Editing a minibinder against an archaeal glutamine amidotransferase domain

A histidine projects from a helix of the target, an archaeal glutamine amidotransferase domain-containing protein, toward the strands of an 81-residue minibinder. Leucines, charged side chains and neighboring loops make up much of the remaining site. All structures and binding outcomes here are computational estimates, and none has been measured.

Target sequence: MTTIPVVYVKGQYNHLIVRNLKELGVESKLLSPSVPLERLESMNPDALVMGGGPQSVRSPDQLTGELADAAQLIRQVKLPMLCICVTHQLLATAFGGVTEAARKPEFGPVEISVIDEGRILEGLGPSFTAWESHNDEVVKAPDGFHVLAKSNNCAIEAMRHDNRPIFGVQFHPEVSHTLKGVNLFKNFLRIVEENK

Starting binder: GFREEVEEAVRELKESEEDFEANVVFISGEKDGEIEFFDVVLRKENGKVRVFVYDEVYDVPESEVEAVLERYDDEVEELAQ

Co-folded model of the target and the binder:
């Protein structure tokens, strides 16, 4: 049985991530970003998904409280990881990238163009519709990451670490308005199972 | 409250002639780093209705959605305090 907890960062869709994983036969729960690493390790997780939230992560001084705890998980956890929306942005900040206010914020359905499938976007190209809800965006991927997808208004809709199974997406694959969002979760699960 | 939001979601589901999804969540607390929550997800696709509630999934006719949700009235009442 594959176990993939979801880290709750106060977003409106975090429970849907749990639902998507459970529909795929994965054991999952919502966890606080402040969950002690020992407690997390006792669950024998195979991967981690970091949820979305309403916060801003444009500068290091905004990484306080739960955001600081989430950033610590991103840095310390050595498992496959998928970071969604604000935690995609946090992933960039944690590894030396840059997040800024979006010139053109995205809300609702947006066409995503696949640049590189990166395993996580396998079968979704050349483009797909995704649900967006963001005022900020990653403008520079960290060193050691590369860009997987873009939209007309957002240059980095998805990115991954070059060597580790660490992925970030700006859009919300967990909501039904993201067409083929379940396929993204299936791709992630396949990567997780290969990493065991 | 949560109950009123679920009732509204069911009404919207019944009024929709197209694919429909609504979700309602109540975050009840945190224990040992685990976030405690109760949610309902209603999904109508191609005229078929799937209800996600607690740890269960139900495939039912639209007319039976409320009956399924009523099985969890005690859980909902406890969360509302």
């Amino acid at each position: 049985m594959t176990t993939i907890p979801v880290v709750y960062v106060k977003g409106q869709y975090n429970h849907l991530i749990v639902r998507n994983l459970k529909e795929l036969g994965v054991e999952s729960k919502l966890l606080s970003p402040s969950v002690p690493l020992e407690r997390l390790e006792s669950m024998n997780p195979d991967a981690l998904v970091m949820g979305g939230g309403p916060q801003s992560v444009r500068s290091p001084d905004q990484l306080t409280g739960e955001l600081a705890d989430a950033a610590q998980l991103i840095r310390q956890v050595k498992l496959p990881m998928l970071c969604i929306c604000v935690t995609h942005q946090l992933l960039a900040t944690a590894f030396g990238g840059v997040t800024e206010a979006a010139r053109k914020p995205e809300f609702g359905p947006v066409e995503i163009s696949v640049i590189d499938e990166g395993r996580i976007l396998e079968g979704l190209g050349p483009s797909f519709t995704a649900w967006e809800s963001h005022n900020d965006e990653v403008v520079k991927a960290p060193d050691g990451f590369h860009v997987l997808a873009k939209s007309n208004n957002c240059a980095i809709e998805a990115m991954r670490h070059d060597n580790r199974p660490i992925f970030g997406v700006q859009f919300h694959p967990e909501v039904s308005h993201t067409l083929k969002g379940v396929n993204l979760f299936k791709n992630f699960l396949r990567i997780v199972e290969e990493n065991k | 409250g949560f109950r009123e939001e679920v009732e509204e979601a069911v009404r919207e589901l019944k009024e929709s002639e197209e694919d429909f999804e609504a979700n309602v969540v109540f975050i009840s607390g945190e224990k040992d780093g685990e976030i405690e929550f109760f949610d309902v997800v209603l999904r109508k696709e191609n005229g078929k209705v799937r209800v996600f509630v607690y740890d269960e999934v139900y495939d039912v006719p639209e007319s039976e959605v409320e009956a399924v949700l009523e099985r969890y009235d005690d859980e909902v009442e406890e969360l509302a305090q």

Each design is made from the template, the best binder so far. Residues belong to the binder unless identified as the target's.

Do N23S and F37Y leave affinity unchanged? No, predicted affinity increases, and this design becomes the template. S23, on the first strand, keeps the hydrogen bond to target H15 and now also packs against it. Y37, on the second strand, meets target H15 and L30 as phenylalanine does, while E21 loses its hydrogen bond to target S176. The smaller serine may fit the histidine more closely, but either edit could be responsible.

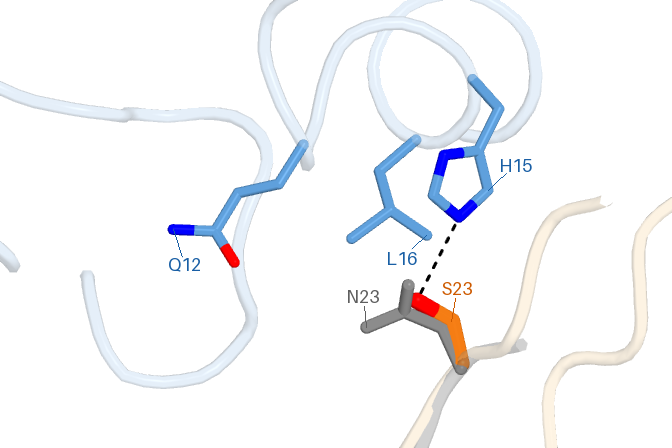
N23S beside target Q12, H15 and L16, with the old side chain gray, the new one orange and target residues blue. Here and below, any dashes link polar atoms that lie close in one sampled model; the text goes by what most predictions agree on, which may be fewer bonds.

Do D32T and E34N affect binding? They seem to: predicted binding weakens sharply, and the template stays. In the template, loop residue D32 hydrogen-bonds through its backbone to target R39, and second-strand E34 forms salt bridges with target K29 and R39. The variant cannot be placed reliably, so lost charge pairing is only a plausible cause.

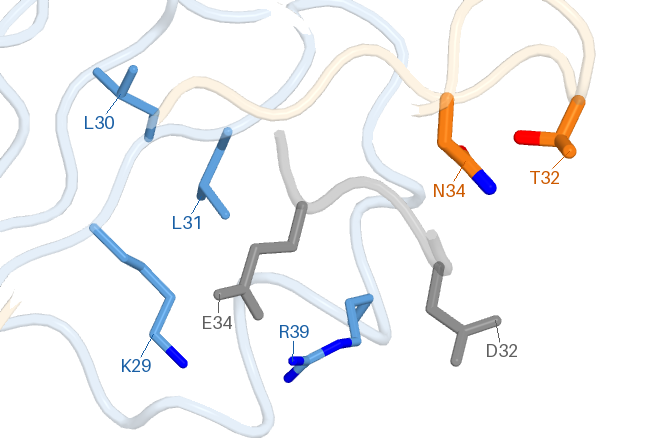
E34N and D32T, overlaid on the template's pose, near target K29, L30, L31 and R39.

Compared with the template, does the S23N and Y54W version bind better? No, predicted binding declines, and neither edit is kept. Asparagine still hydrogen-bonds to target H15 but no longer nestles against it, while loop residue W54 preserves the backbone bond to target R19. This suggests serine fits better, though tryptophan may carry its own cost.

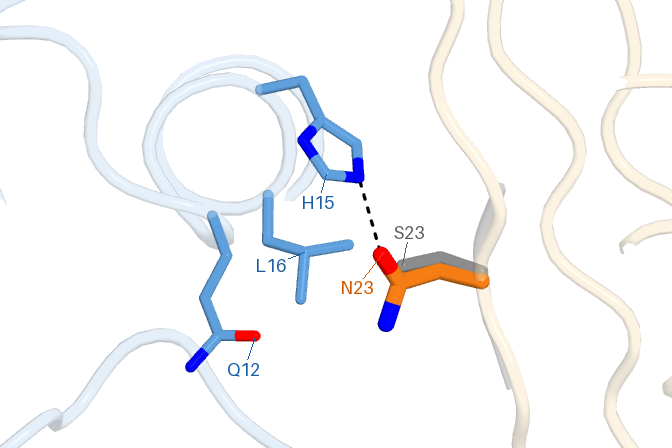
S23N beside target Q12, H15 and L16.

Do E30Y and R43M leave affinity intact? No, predicted affinity drops steeply, so the template stands. First-strand Y30 touches target S32 without glutamate's hydrogen bond. On the second strand, neutral M43 gives up the salt bridge to target E23 and finds no lasting partner. Either polar loss could matter.

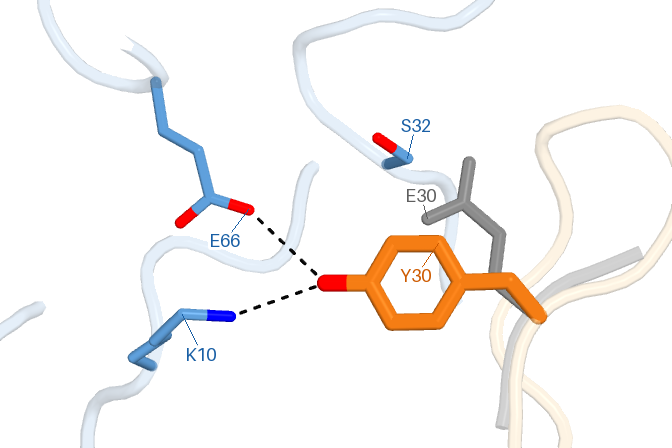
E30Y near target K10, S32 and E66.

Do E34D and Y37H alter binding? Apparently so: modelled binding weakens, and both are discarded. The shorter D34 retains the salt bridges to target K29 and R39, whereas H37 reaches target L30 but loses target H15. That points tentatively to the smaller ring.

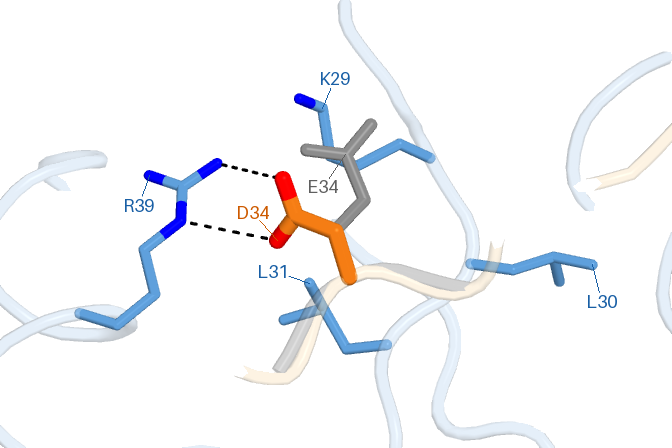
E34D near target K29, L30, L31 and R39.

Does the design with Y37L and R43Y improve on the template? No, predicted binding declines greatly, and it is set aside. L37 keeps target L30 but misses target H15. Y43 trades the salt bridge with target E23 for glancing contact with target L16 and S176. S23 also loses target L16, and new hydrogen bonds from E21 to target S176 apparently cannot compensate.

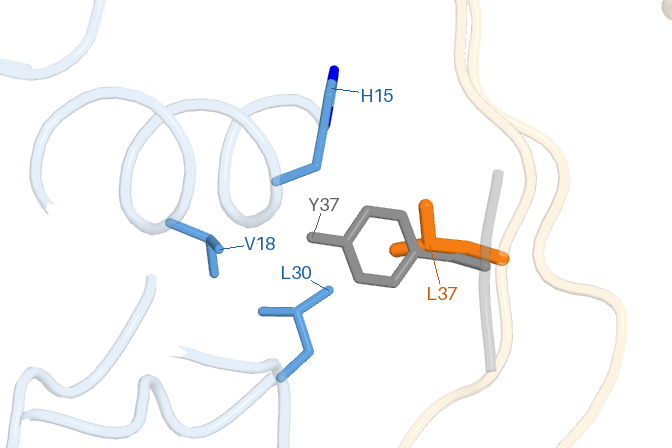
Y37L beside target H15, V18 and L30.

Is affinity preserved with V25F and P61E? No, computed affinity drops, leaving the template unchanged. First-strand V25 rests on target H15, and phenylalanine adds target Y8 and L30. However, E30 loses target S32 and S23 loses target L16, suggesting that the bulk displaces neighboring contacts. Loop position 61 has no consistent target contact in either form.

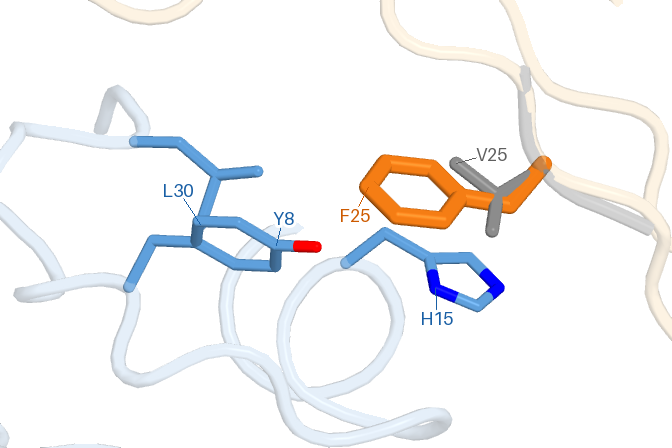
V25F among target Y8, H15 and L30.

Do E21D and D39T make a difference to binding? They seem to: predicted binding weakens, and neither carries forward. First-strand D21 still touches target S176. Second-strand T39 stays against target H15 but loses the salt bridge to target R19, which pairs with D55 instead. With that charge pairing replaced, the contacts leave the cause unclear.

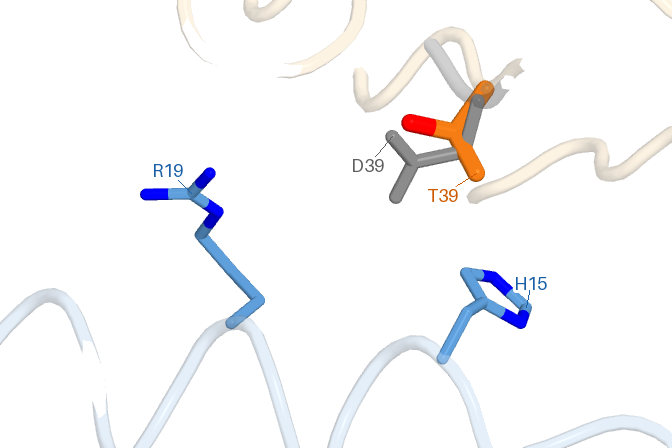
D39T beside target H15 and R19.

Does the V25L and I35N version bind better than the template? No, predicted binding is far poorer, and the template remains. Second-strand I35 lies against target Y8, L30, L31 and S32, pairing its backbone with that of target L30. Polar asparagine probably suits this largely hydrophobic patch badly, and leucine at 25 may crowd target H15, but there is no dependable model of the complex to check.

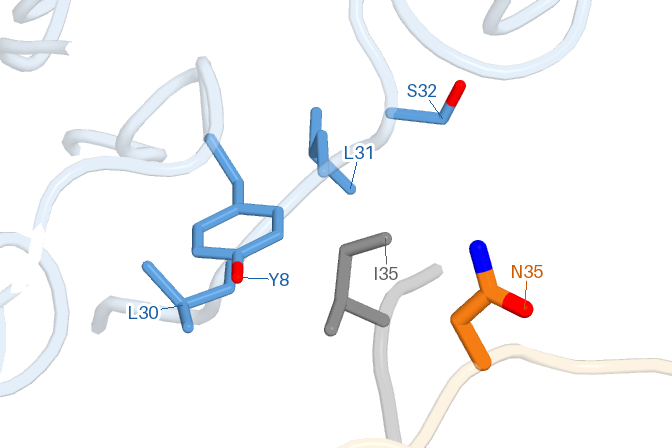
I35N, overlaid on the template's pose, among target Y8, L30, L31 and S32.

Do E21T and R43N leave affinity intact? No, predicted affinity falls sharply, and both are dropped. T21 maintains contact with target S176, but short, neutral N43 loses target E23, and S23 stops packing against target H15. Another large decline without R43 strengthens the inference that its salt bridge matters.

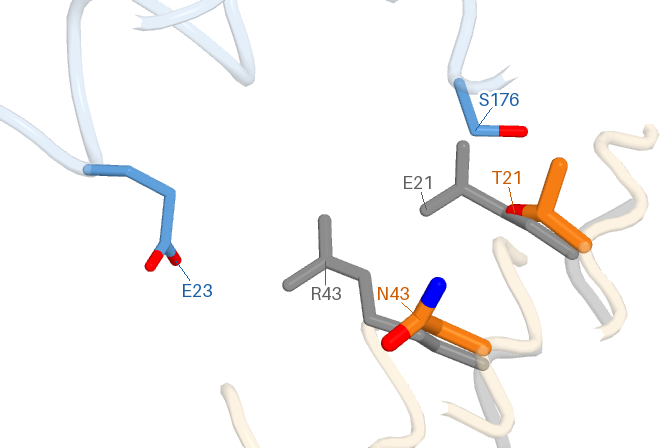
E21T and R43N near target E23 and S176.

Do F52L and Y54P affect binding? They don't appear to: predicted binding is about the same, and the template is retained. Third-strand F52 lies against target R19 and E23, which leucine only grazes. P54 loses the backbone hydrogen bond to target R19, and D55 loses its salt bridge to target K22. New contacts with target R19, from V41 and the V53 backbone, may offset these losses.

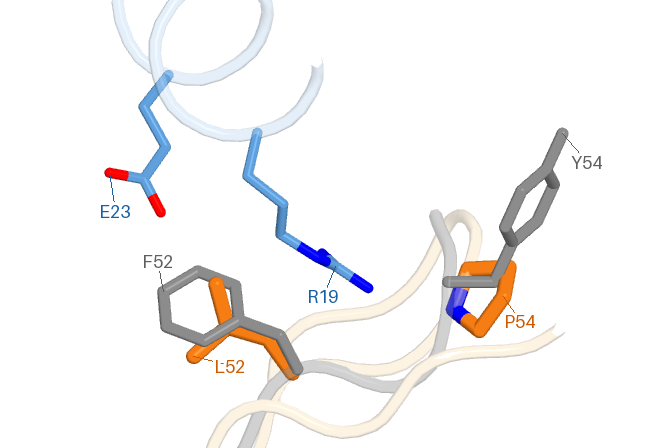
F52L and Y54P beside target R19 and E23.

Is binding improved in the I35K and D39T version? No, predicted binding declines steeply, so the template stays. No trustworthy arrangement of the complex emerges. Lysine would bring a charge to the patch around target Y8 and L30, while threonine cannot form a salt bridge with target R19. The earlier design containing D39T suffers less, which casts suspicion on I35K.

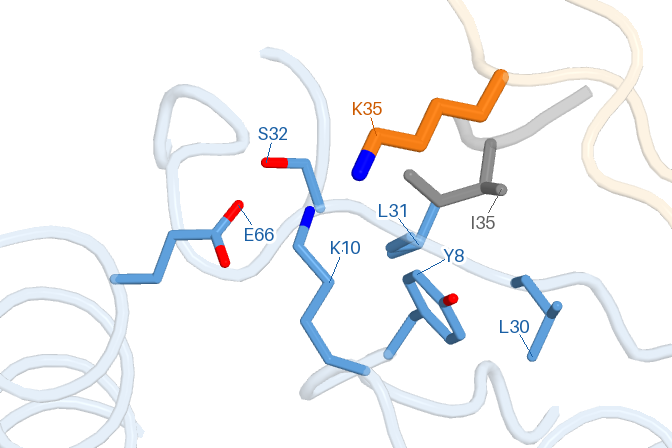
I35K, overlaid on the template's pose, near target Y8, K10, L30, L31, S32 and E66.

Does affinity hold up with I27E and E30Q? No, modelled affinity drops greatly, and neither is kept. First-strand E27 still touches target Y8, adding a hydrogen bond to it and a salt bridge to target K10, while D32 gains a bridge to target R39. Q30 loses the hydrogen bond to target S32 and merely brushes it. That loss, or the cost of stripping water from E27, may outweigh the gains.

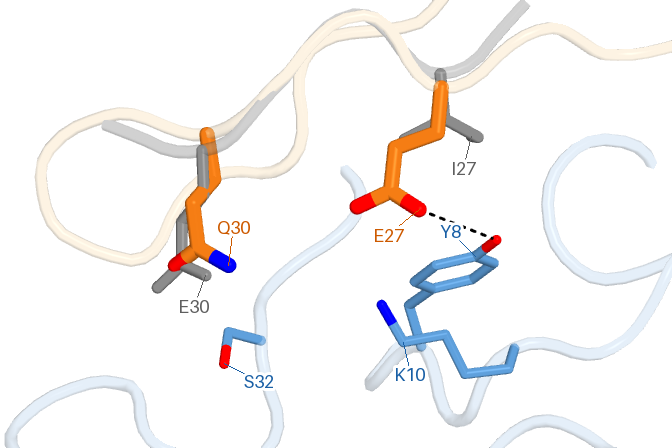
I27E and E30Q near target Y8, K10 and S32.

Do Y37I and V41K change binding? They seem to: predicted binding weakens greatly, and the template stands. I37 loses target H15, and second-strand K41 leaves target L16 for contact with target R19 and a salt bridge with target E23. S23 and D39 also stop packing against target H15, as does E30 against target S32. The new charge pair seems a poor exchange for a close fit.

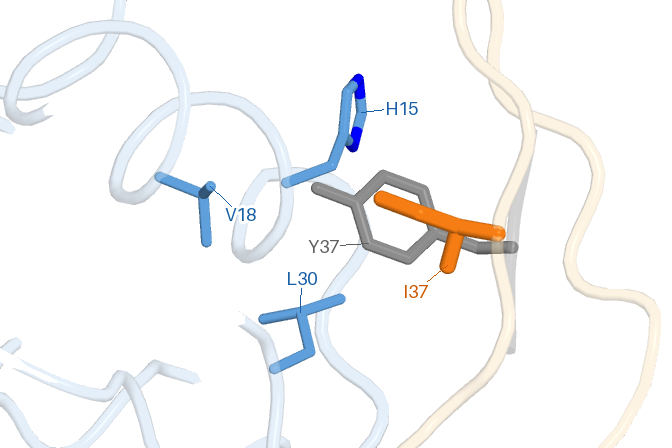
Y37I beside target H15, V18 and L30.

Compared with the template, does the D39S and V41I version bind better? Yes, predicted binding improves, and this becomes the new template. S39 surrenders the salt bridge to target R19 and only skims target H15, while S23 loses target L16. I41 keeps target L16 and extends to target R19. Its extra carbon may supply useful packing, though the two edits' effects cannot be separated.

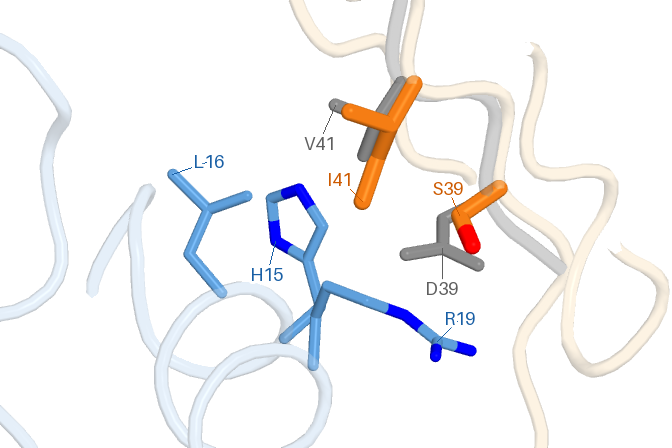
V41I and D39S beside target H15, L16 and R19.

Do F20H and V25M leave affinity intact? No, predicted affinity drops, and both are discarded. First-strand position 20 makes no lasting target contact either way. M25 adds target Y8 to its contact with target H15, but E30 separates from target S32. The resemblance to V25F suggests crowding.

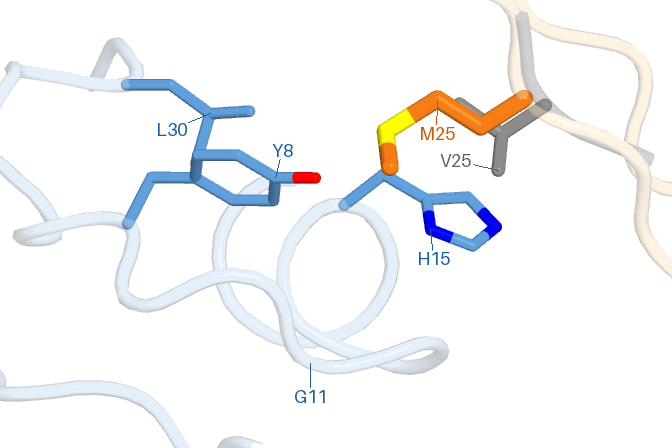
V25M among target Y8, G11, H15 and L30.

Does pairing V25M with F52W affect binding? It seems to: computed binding weakens, and the template remains. M25 again reaches target Y8 as E30 loses target S32. W52 retains target R19 but loses target E23, whose salt bridge with R43 also disappears. Both larger side chains may disturb their neighbors.

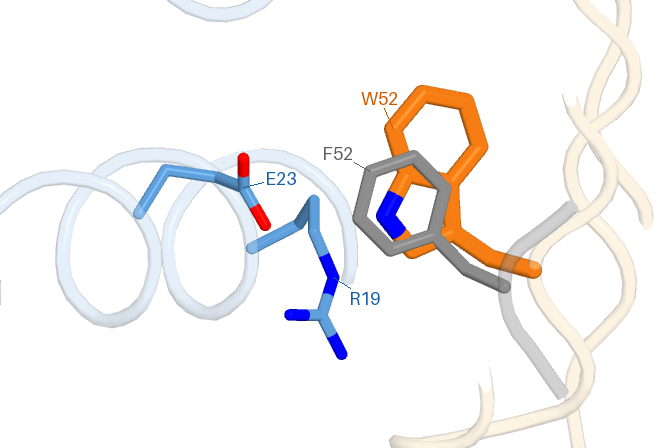
F52W beside target R19 and E23.

Does the E62L and L79A design improve on the template? No, predicted binding is on a par, and neither edit is adopted. Both positions lie in the binder's second helix and lack persistent target contacts before or after, which probably explains the result.

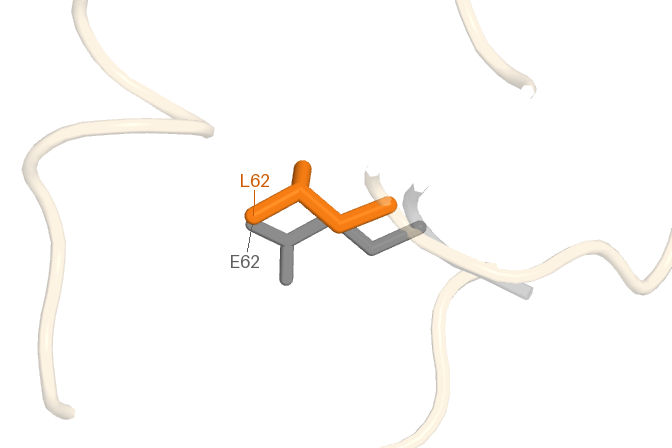
E62L, with no target residue close enough to draw.

The best design overall carries N23S, F37Y, D39S and V41I. It is predicted to bind far better than the starting binder, and its interface is modelled with confidence.

Final binder: GFREEVEEAVRELKESEEDFEASVVFISGEKDGEIEYFSVILRKENGKVRVFVYDEVYDVPESEVEAVLERYDDEVEELAQ

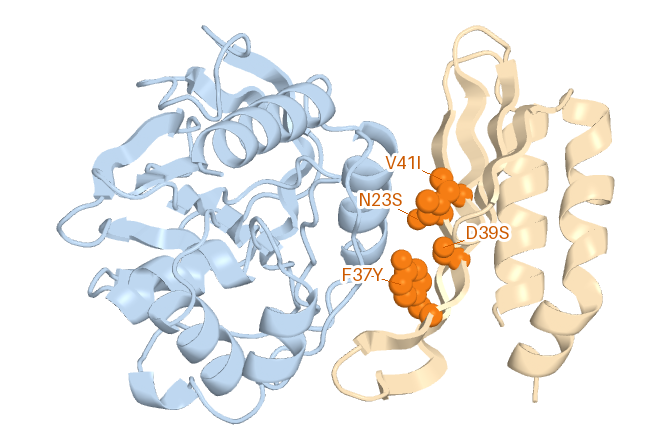
The final complex, with the target pale blue, the binder pale orange and side chains that differ from the start as orange spheres.

The predictions favor a sheet fitted closely around target H15, with a small hydrogen-bonding serine at 23, a compact valine at 25 and a large aromatic ring such as tyrosine at 37. Along the target's loops, they favor hydrophobic I27 and I35 against target Y8, backbone pairing from G33 and I35, E30 bonded to target S32, and an acid at 34 facing target K29 and R39. Along the target's helix, they favor R43 paired with target E23, and isoleucine at 41 against target L16 and R19, together with serine at 39. Positions 52 and 54 tolerate leucine and proline as a pair.

Because the edits come in pairs, these individual preferences remain inferences. The predictions argue against added bulk at 25, polar or charged replacements at 27, 35 and 41, smaller side chains at 37, and removing the charge at 30, 34 or 43. They also caution against gaining a new contact at the expense of the surrounding fit.